Sequence changes in a minibinder designed against a Spo0A homolog

The target, a Stage 0 sporulation protein A homolog from Heliobacterium: MPKKVLIVDNSQFMRLLLKKMLIGTEYVVHEASSGSEAIYLWKSIQPDIATVDISMPEMDGFETIKAIKVLYPGAKIIVCSARNHESTVDDALRAGAVDYLVKPITKEKLLSMLKKIL

The starting design, a 76-residue minibinder: SEEAIERTKKILIAILEALEDNFEVEDYERAKTLLDFLKDPKIKATPKDLEDLIRNVEFLIKKAIEYAKRNGRIPQ

The predicted pose of the binder on its target:
């Protein structure tokens, strides 16, 4: 069965960029434009992994991770963060993320991460 | 403002077009994705989009400089 990746970012540009990195791969891509939408869609999508941007203005990305992990303890979440977030790694892991990617994200790093975790 | 956003988009487009001959294939594909987004008249870019676009243009500037150095176009 193909692995499902949920991209959570309120930037339509970032969702397009990451989606394009996964075109032609074995992954099926789903999108959410907010943490609230990701939480709502999680039940129906049942993603194998999600990438979650931690700089979403209306909902802290860490709060999104925590809420998903409460509802789905086995959820696999990669945090995407801007380079200038100094304590982000520790906070992401404490929130329940399995790993992190620093923006700008390259196709090589994204695919390597997905292969490692999945 | 809308005027500031449009000015920023024009600047980013000009930068990407000036660098287009200085990319490896993967970086060129990323630059094309940015240009398609920036030039799409149906897209209303948000400030968050611009933050991410600027970060990606900065990344591509670095890649273009590395490419130019590797290919003898500028000094090491």
């Amino acid at each position: 069965m193909p692995k499902k990746v949920l991209i959570v970012d309120n930037s339509q540009f970032m969702r397009l960029l990451l989606k394009k990195m996964l075109i032609g791969t074995e992954y099926v891509v789903h999108e959410a434009s907010s943490g609230s939408e990701a939480i709502y869609l999680w039940k129906s999508i049942q993603p194998d992994i999600a990438t979650v941007d931690i700089s979403m203005p209306e909902m802290d990305g860490f709060e999104t991770i925590k809420a998903i992990k409460v509802l789905y303890p086995g959820a696999k979440i990669i945090v995407c963060s801007a380079r200038n977030h100094e304590s982000t790694v520790d906070d992401a892991l404490r929130a329940g993320a399995v790993d992190y990617l620093v923006k700008p994200i390259t196709k090589e790093k994204l695919l390597s991460m997905l292969k490692k975790i999945l | 403002s809308e005027e500031a956003i449009e000015r920023t988009k024009k600047i980013l487009i000009a930068i990407l077009e000036a660098l287009e001959d200085n990319f490896e294939v993967e970086d060129y594909e990323r630059a094309k994705t940015l240009l398609d987004f920036l030039k799409d008249p149906k897209i209303k870019a948000t400030p968050k989009d611009l933050e991410d676009l600027i970060r990606n243009v900065e990344f591509l500037i670095k890649k273009a400089i590395e490419y130019a150095k590797r290919n003898g176009r500028i000094p090491q």

The site on the target combines a helical stretch (Gln12, Phe13, Met14, Leu16, Leu17, Lys20), a polar patch (Asp9, Asn10, Ser11, Asp53) and a loop running from Lys103 to Thr106. The binder meets it with its second and third helices and the loop between them. All structures and binding outcomes here are computed predictions, and none is an experimental measurement. Each variant is made from the running best and compared with it.

1. L34P, D49N and D52E together score far below the starting design. The model cannot place this variant reliably, so only the old contacts are available. Binder Leu34, in helix 2, rests against target Phe13. In helix 3, Asp49 hydrogen-bonds to target Ser11, Gln12 and the Phe13 backbone, while Asp52 forms a salt bridge with target Lys103. Proline tends to break helices, asparagine removes a charge and glutamate moves one outward, so any of them could be responsible.

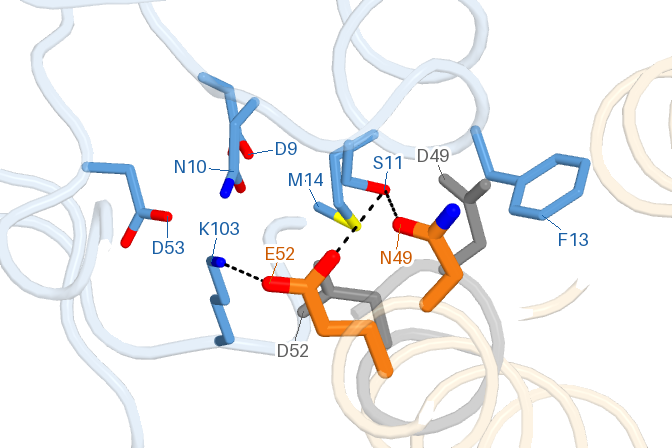
D52E and D49N near target Ser11, Phe13 and Lys103, with old side chains in gray, new ones in orange and target residues in blue. The close-ups each come from a single predicted structure, whose polar contacts are dashed; the text counts only contacts that most of the models share.

2. F37Y, D49A and F59L make a much poorer predicted binder, with no trustworthy bound structure. In the starting design, Phe37 in helix 2 lies against target Gln12, Phe13 and Leu16, and Phe59 in helix 3 covers target Pro104 and Thr106. Alanine cannot make the side-chain hydrogen bonds of binder Asp49, which is a plausible cause, but the added hydroxyl at 37 and the lost ring at 59 may also matter.

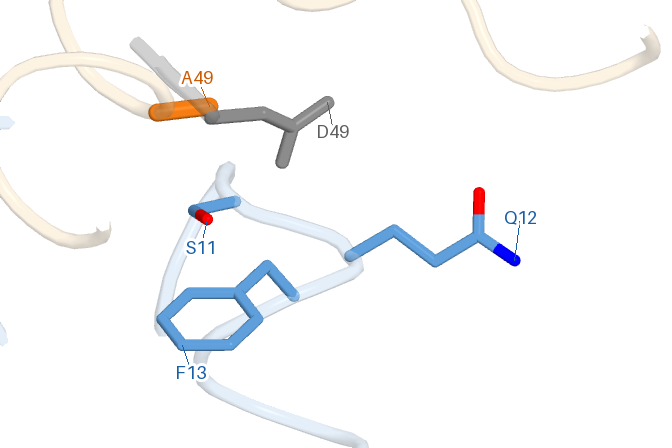
D49A beside target Ser11, Gln12 and Phe13.

3. With T33G, computed binding goes down. Binder Thr33, in helix 2, sits against target Leu16, Leu17 and Lys20, whereas glycine only grazes Lys20. Removing the side chain probably leaves a greasy patch uncovered, and glycine is also a poor helix former.

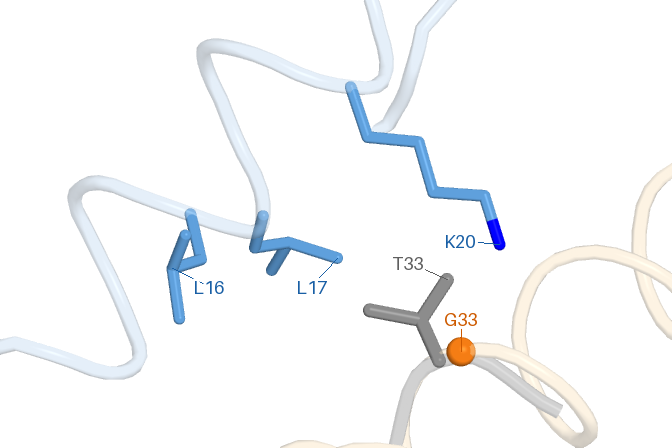
T33G facing target Leu16, Leu17 and Lys20.

4. F59E is predicted to be harmful. Glutamate still reaches target Pro104 but gives up Thr106. Elsewhere, binder Arg30 loses its hydrogen bond to the backbone of target Ile105 and picks up contact with Leu17. An aromatic face suits a proline ring, so a flexible, charged side chain is likely a worse cover for this loop.

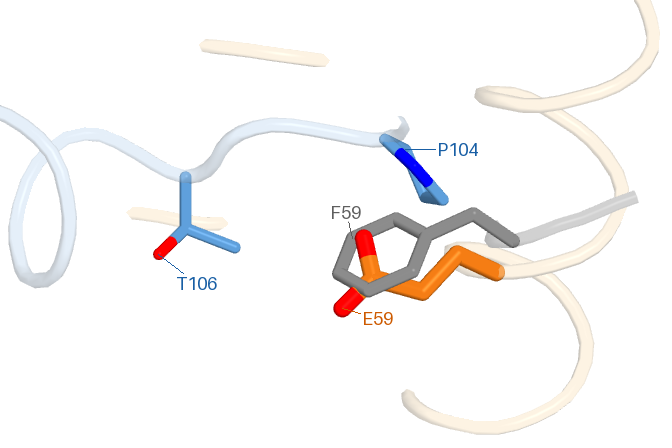
F59E next to target Pro104 and Thr106.

5. D49E scores below the running best. Glutamate keeps the hydrogen bonds to the backbone of target Gln12 and Phe13 but loses those to Ser11 and the Gln12 side chain. Binder Lys44 also loses its backbone hydrogen bond to Gln12. Backbone NH groups at the start of a helix are good partners for a carboxylate, and since the charge is unchanged, the extra methylene seems to spoil a close geometric fit.

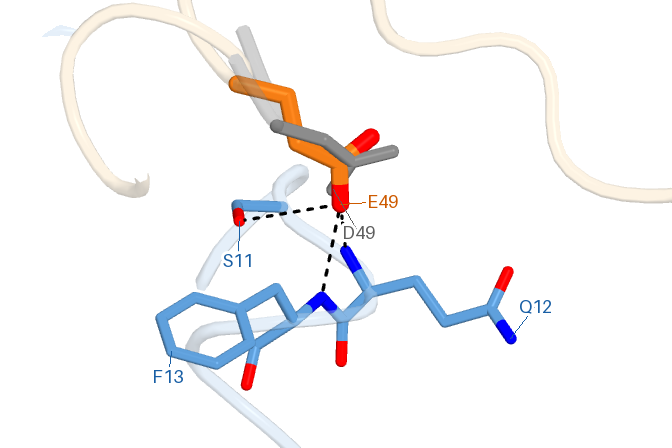
D49E with target Ser11, Gln12 and Phe13.

6. The combination of F37Y, A45Q and D52L is computed to be strongly unfavorable, and its position on the target is uncertain. Binder Ala45, in the connecting loop, only brushes target Gln12. Leucine at 52 can neither hydrogen-bond to target Ser11 nor pair with Lys103 as aspartate does. That offers an explanation, though F37Y and A45Q cannot be cleared.

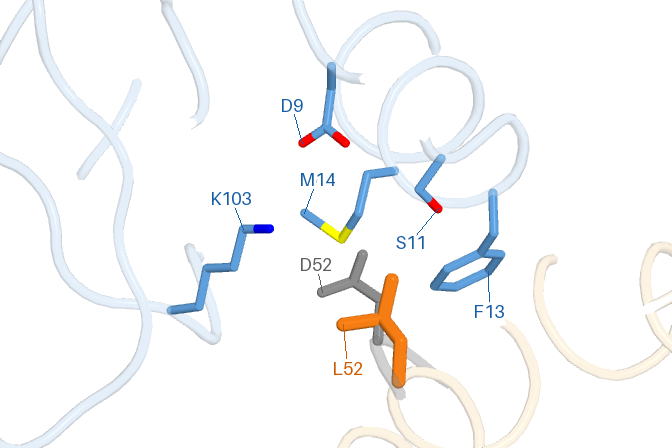
D52L among target Asp9, Ser11, Phe13, Met14 and Lys103.

7. D52N gives a poorer predicted binder. Asparagine retains the hydrogen bond to target Ser11 and the contacts with Phe13 and Met14, but the salt bridge to Lys103 goes. Binder Lys48 also loses its salt bridge to target Asp9, and Lys44 and Asp49 lose hydrogen bonds to Gln12. The negative charge at 52 appears to be worth having despite its closeness to target Asp9, perhaps because it helps organize the surrounding polar network.

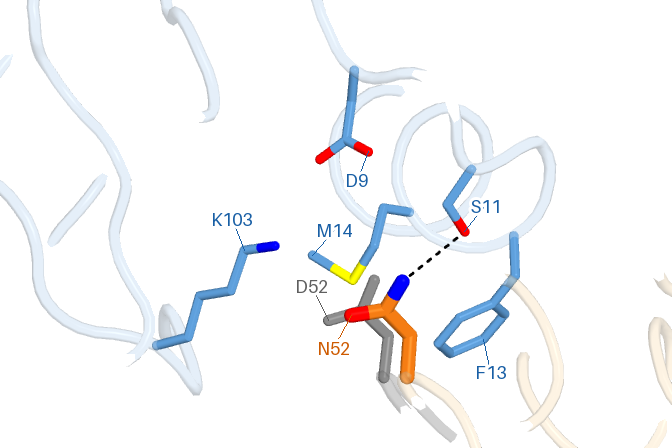
D52N shown with target Asp9, Ser11, Phe13, Met14 and Lys103.

8. L34M scores far above the starting design and becomes the running best. Methionine touches target Phe13 just as leucine does, and binder Asp49 no longer rests against that ring, so the contacts do not explain a gain this large. One possibility is that the unbranched, flexible side chain, with its polarizable sulfur, fits the aromatic ring more comfortably.

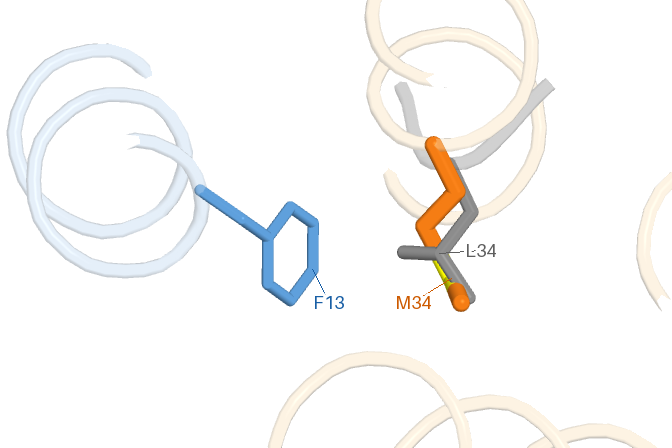
L34M against target Phe13.

9. T33I raises computed binding and is carried forward alongside Met34. In the L34M design, binder Thr33 reaches only target Leu16 and Lys20, and isoleucine adds Leu17. It keeps the branched shape of threonine while replacing the hydroxyl with more hydrocarbon. Together with the glycine result, this suggests that the patch rewards nonpolar coverage.

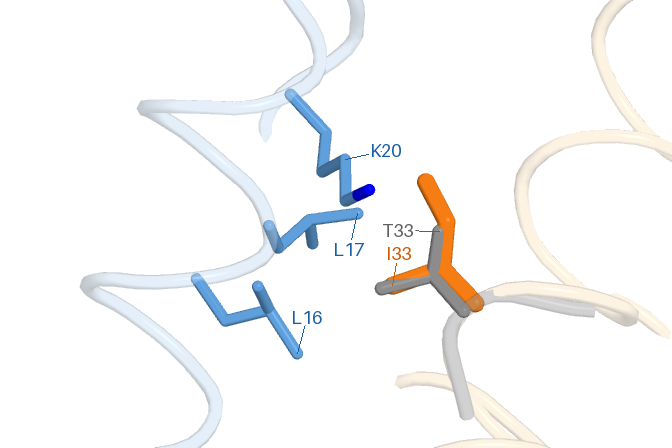
T33I facing target Leu16, Leu17 and Lys20.

10. E26D, E58I and Q76N are jointly predicted to be helpful, and all three enter the running best. None of the original residues, in helix 2, helix 3 and at the C-terminus respectively, holds a lasting contact with the target. Afterward, binder Asp26 makes only glancing contact with target Lys107, and the other two still make none. A weak charge attraction or an effect within the binder is possible, but the contacts explain little and no single mutation can take the credit.

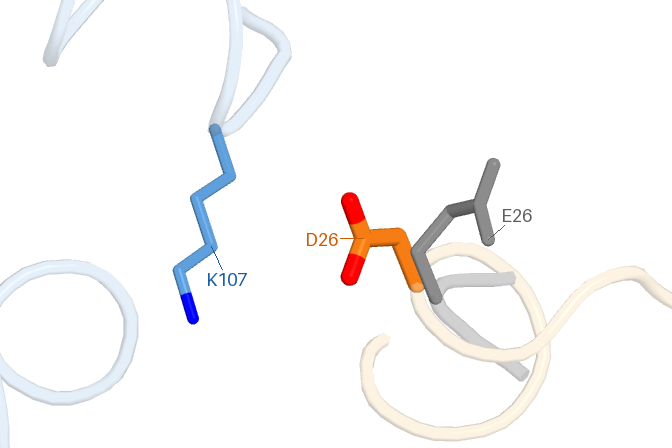
E26D near target Lys107.

11. R30E is computed to be unfavorable. Binder Arg30, in helix 2, donates a hydrogen bond to the backbone of target Ile105. Glutamate cannot donate to a backbone carbonyl and lies against target Leu17 instead. The likely cost is the loss of that link to the loop, along with a charge placed beside a nonpolar side chain.

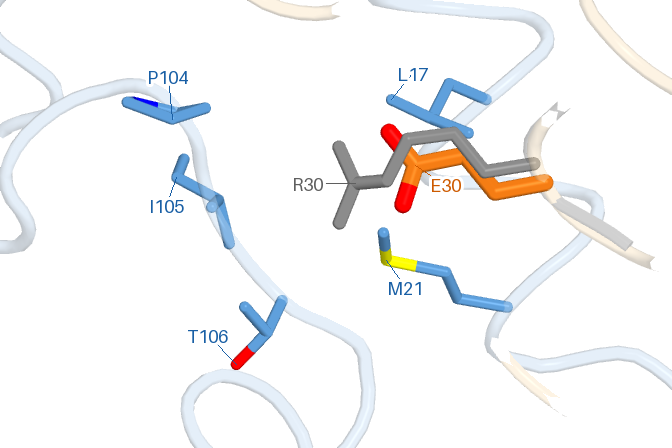
R30E with target Leu17, Met21, Pro104, Ile105 and Thr106.

12. With D49K, computed binding drops sharply, and the model finds no dependable way to seat the binder. Here a single mutation is responsible. Lysine is long and positive, and cannot accept the hydrogen bonds that binder Asp49 takes from target Ser11, Gln12 and Phe13. With D49E, this points to a need for both short reach and an acceptor group.

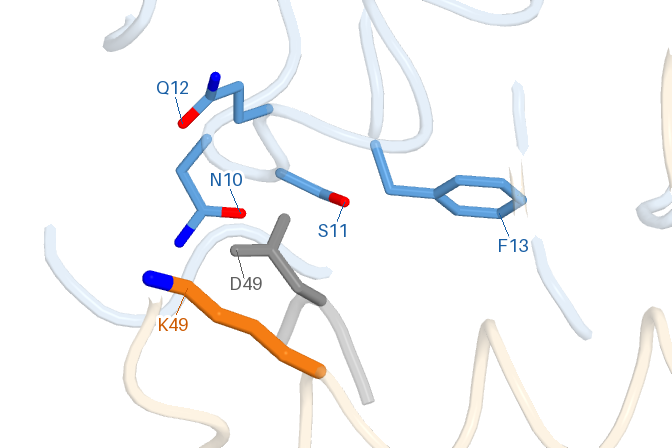
D49K beside target Asn10, Ser11, Gln12 and Phe13.

13. R30M, D49Q and L53Y together score far below the running best, leaving the bound arrangement unresolved. Methionine cannot make the hydrogen bond from binder Arg30 to target Ile105, and glutamine at 49 is both longer than aspartate and neutral. Tyrosine adds bulk where binder Leu53, in helix 3, meets target Phe13. The result agrees with the sensitivity of positions 30 and 49 but says little about 53 alone.

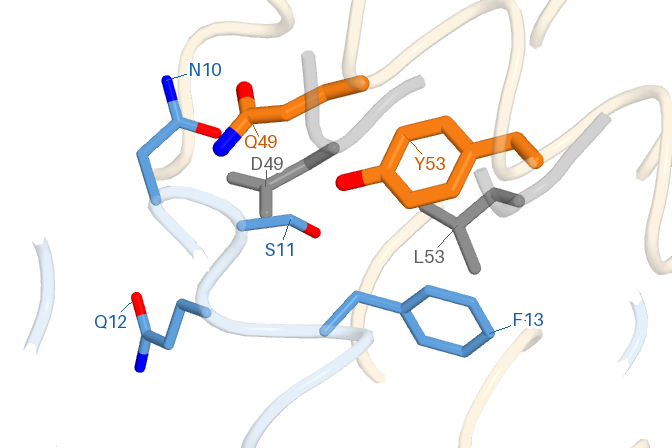
D49Q and L53Y near target Asn10, Ser11, Gln12 and Phe13.

14. R55Y is predicted to be harmful. Binder Arg55, in helix 3, lies along target Lys103 and Pro104, despite sharing the lysine's positive charge. Tyrosine removes that repulsion, keeps both contacts and adds target Ala82. On paper this looks like a gain, so the contacts do not account for the outcome.

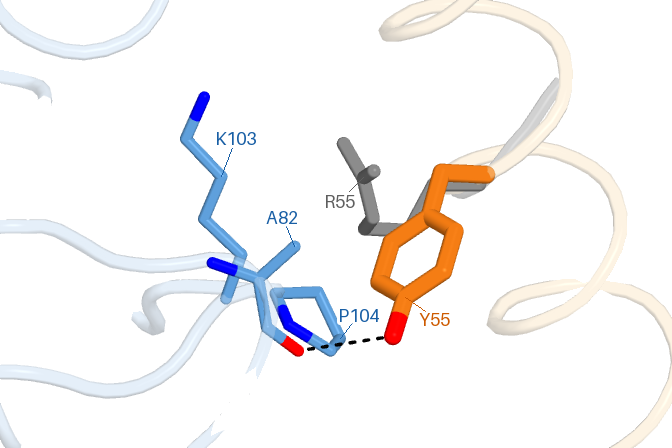
R55Y with target Ala82, Lys103 and Pro104.

15. A45G lowers computed binding. The light contact between binder Ala45 and target Gln12 disappears, and binder Lys44 and Asp49 each lose a hydrogen bond to Gln12, although Asp49 regains contact with Phe13. Glycine may loosen the connecting loop, which would explain why so small a change disturbs its neighbors.

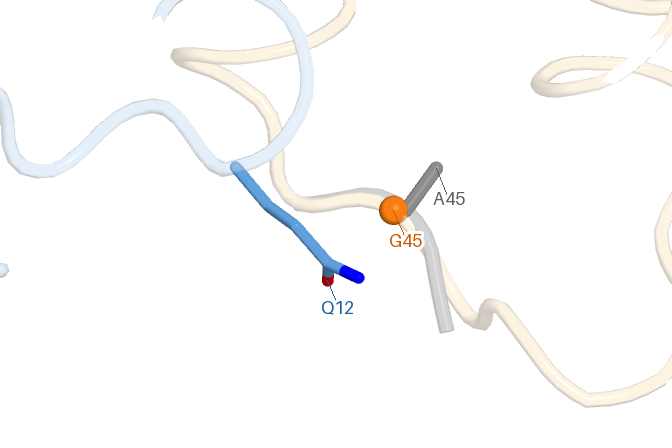
A45G next to target Gln12.

16. R55Q yields a poorer predicted binder. Glutamine loses contact with target Lys103 and only skims Pro104. Both replacements for binder Arg55 remove the like-charge pairing, yet neither helps. Lost contact could explain glutamine but not tyrosine, so something else about arginine, perhaps its flexible reach or its charge interactions within the binder, may be involved.

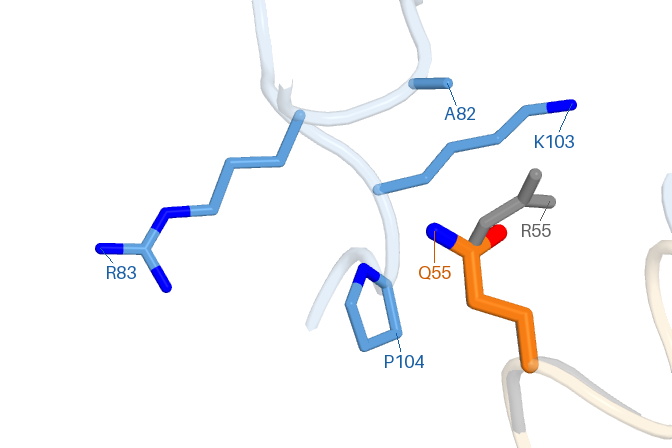
R55Q with target Ala82, Arg83, Lys103 and Pro104.

The overall best is variant 10, which carries L34M, T33I, E26D, E58I and Q76N. It scores far above the starting design, and its interface is predicted with confidence.

Its sequence: SEEAIERTKKILIAILEALEDNFEVDDYERAKIMLDFLKDPKIKATPKDLEDLIRNVIFLIKKAIEYAKRNGRIPN

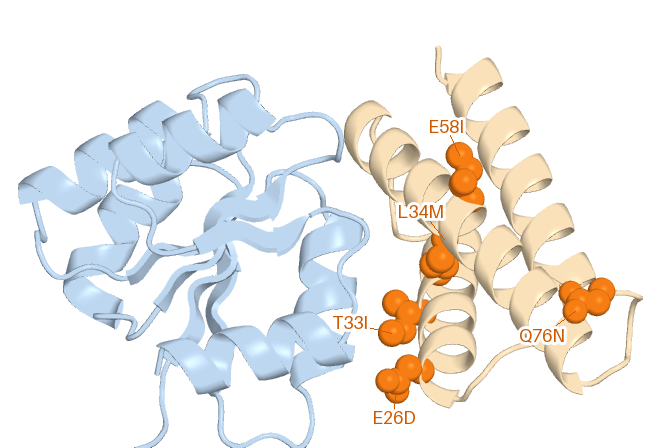
The final complex, with the target in pale blue, the binder in pale orange and side chains that differ from the start as orange spheres.

Against this target, the predictions favor nonpolar coverage of the helical stretch. Binder Met34, Phe37, Leu53 and Asn56 surround target Phe13, with methionine strongly preferred over leucine at 34, while Ile33 covers target Leu16, Leu17 and Lys20. Positions 37, 53 and 56 are never varied alone, so their best side chains remain open.

At the polar patch, the predictions favor short acidic residues: binder Asp49 for target Ser11 and the Gln12 and Phe13 backbone, and Asp52 for Ser11 and Lys103. Binder Lys48, never mutated, pairs with target Asp9 and Asp53. Along the target's loop, the preferred binder residues are Arg30 as a hydrogen-bond donor to Ile105, Arg55 over Lys103 and Pro104, and the ring of Phe59 over Pro104 and Thr106.

The binder changes to avoid, as modelled, are glycine at 33 or 45, glutamate at 30 or 59, a longer or positive side chain at 49, and loss of the charge at 52. Replacing Arg55 just to relieve an apparent charge clash also lowers predicted binding with both residues tried.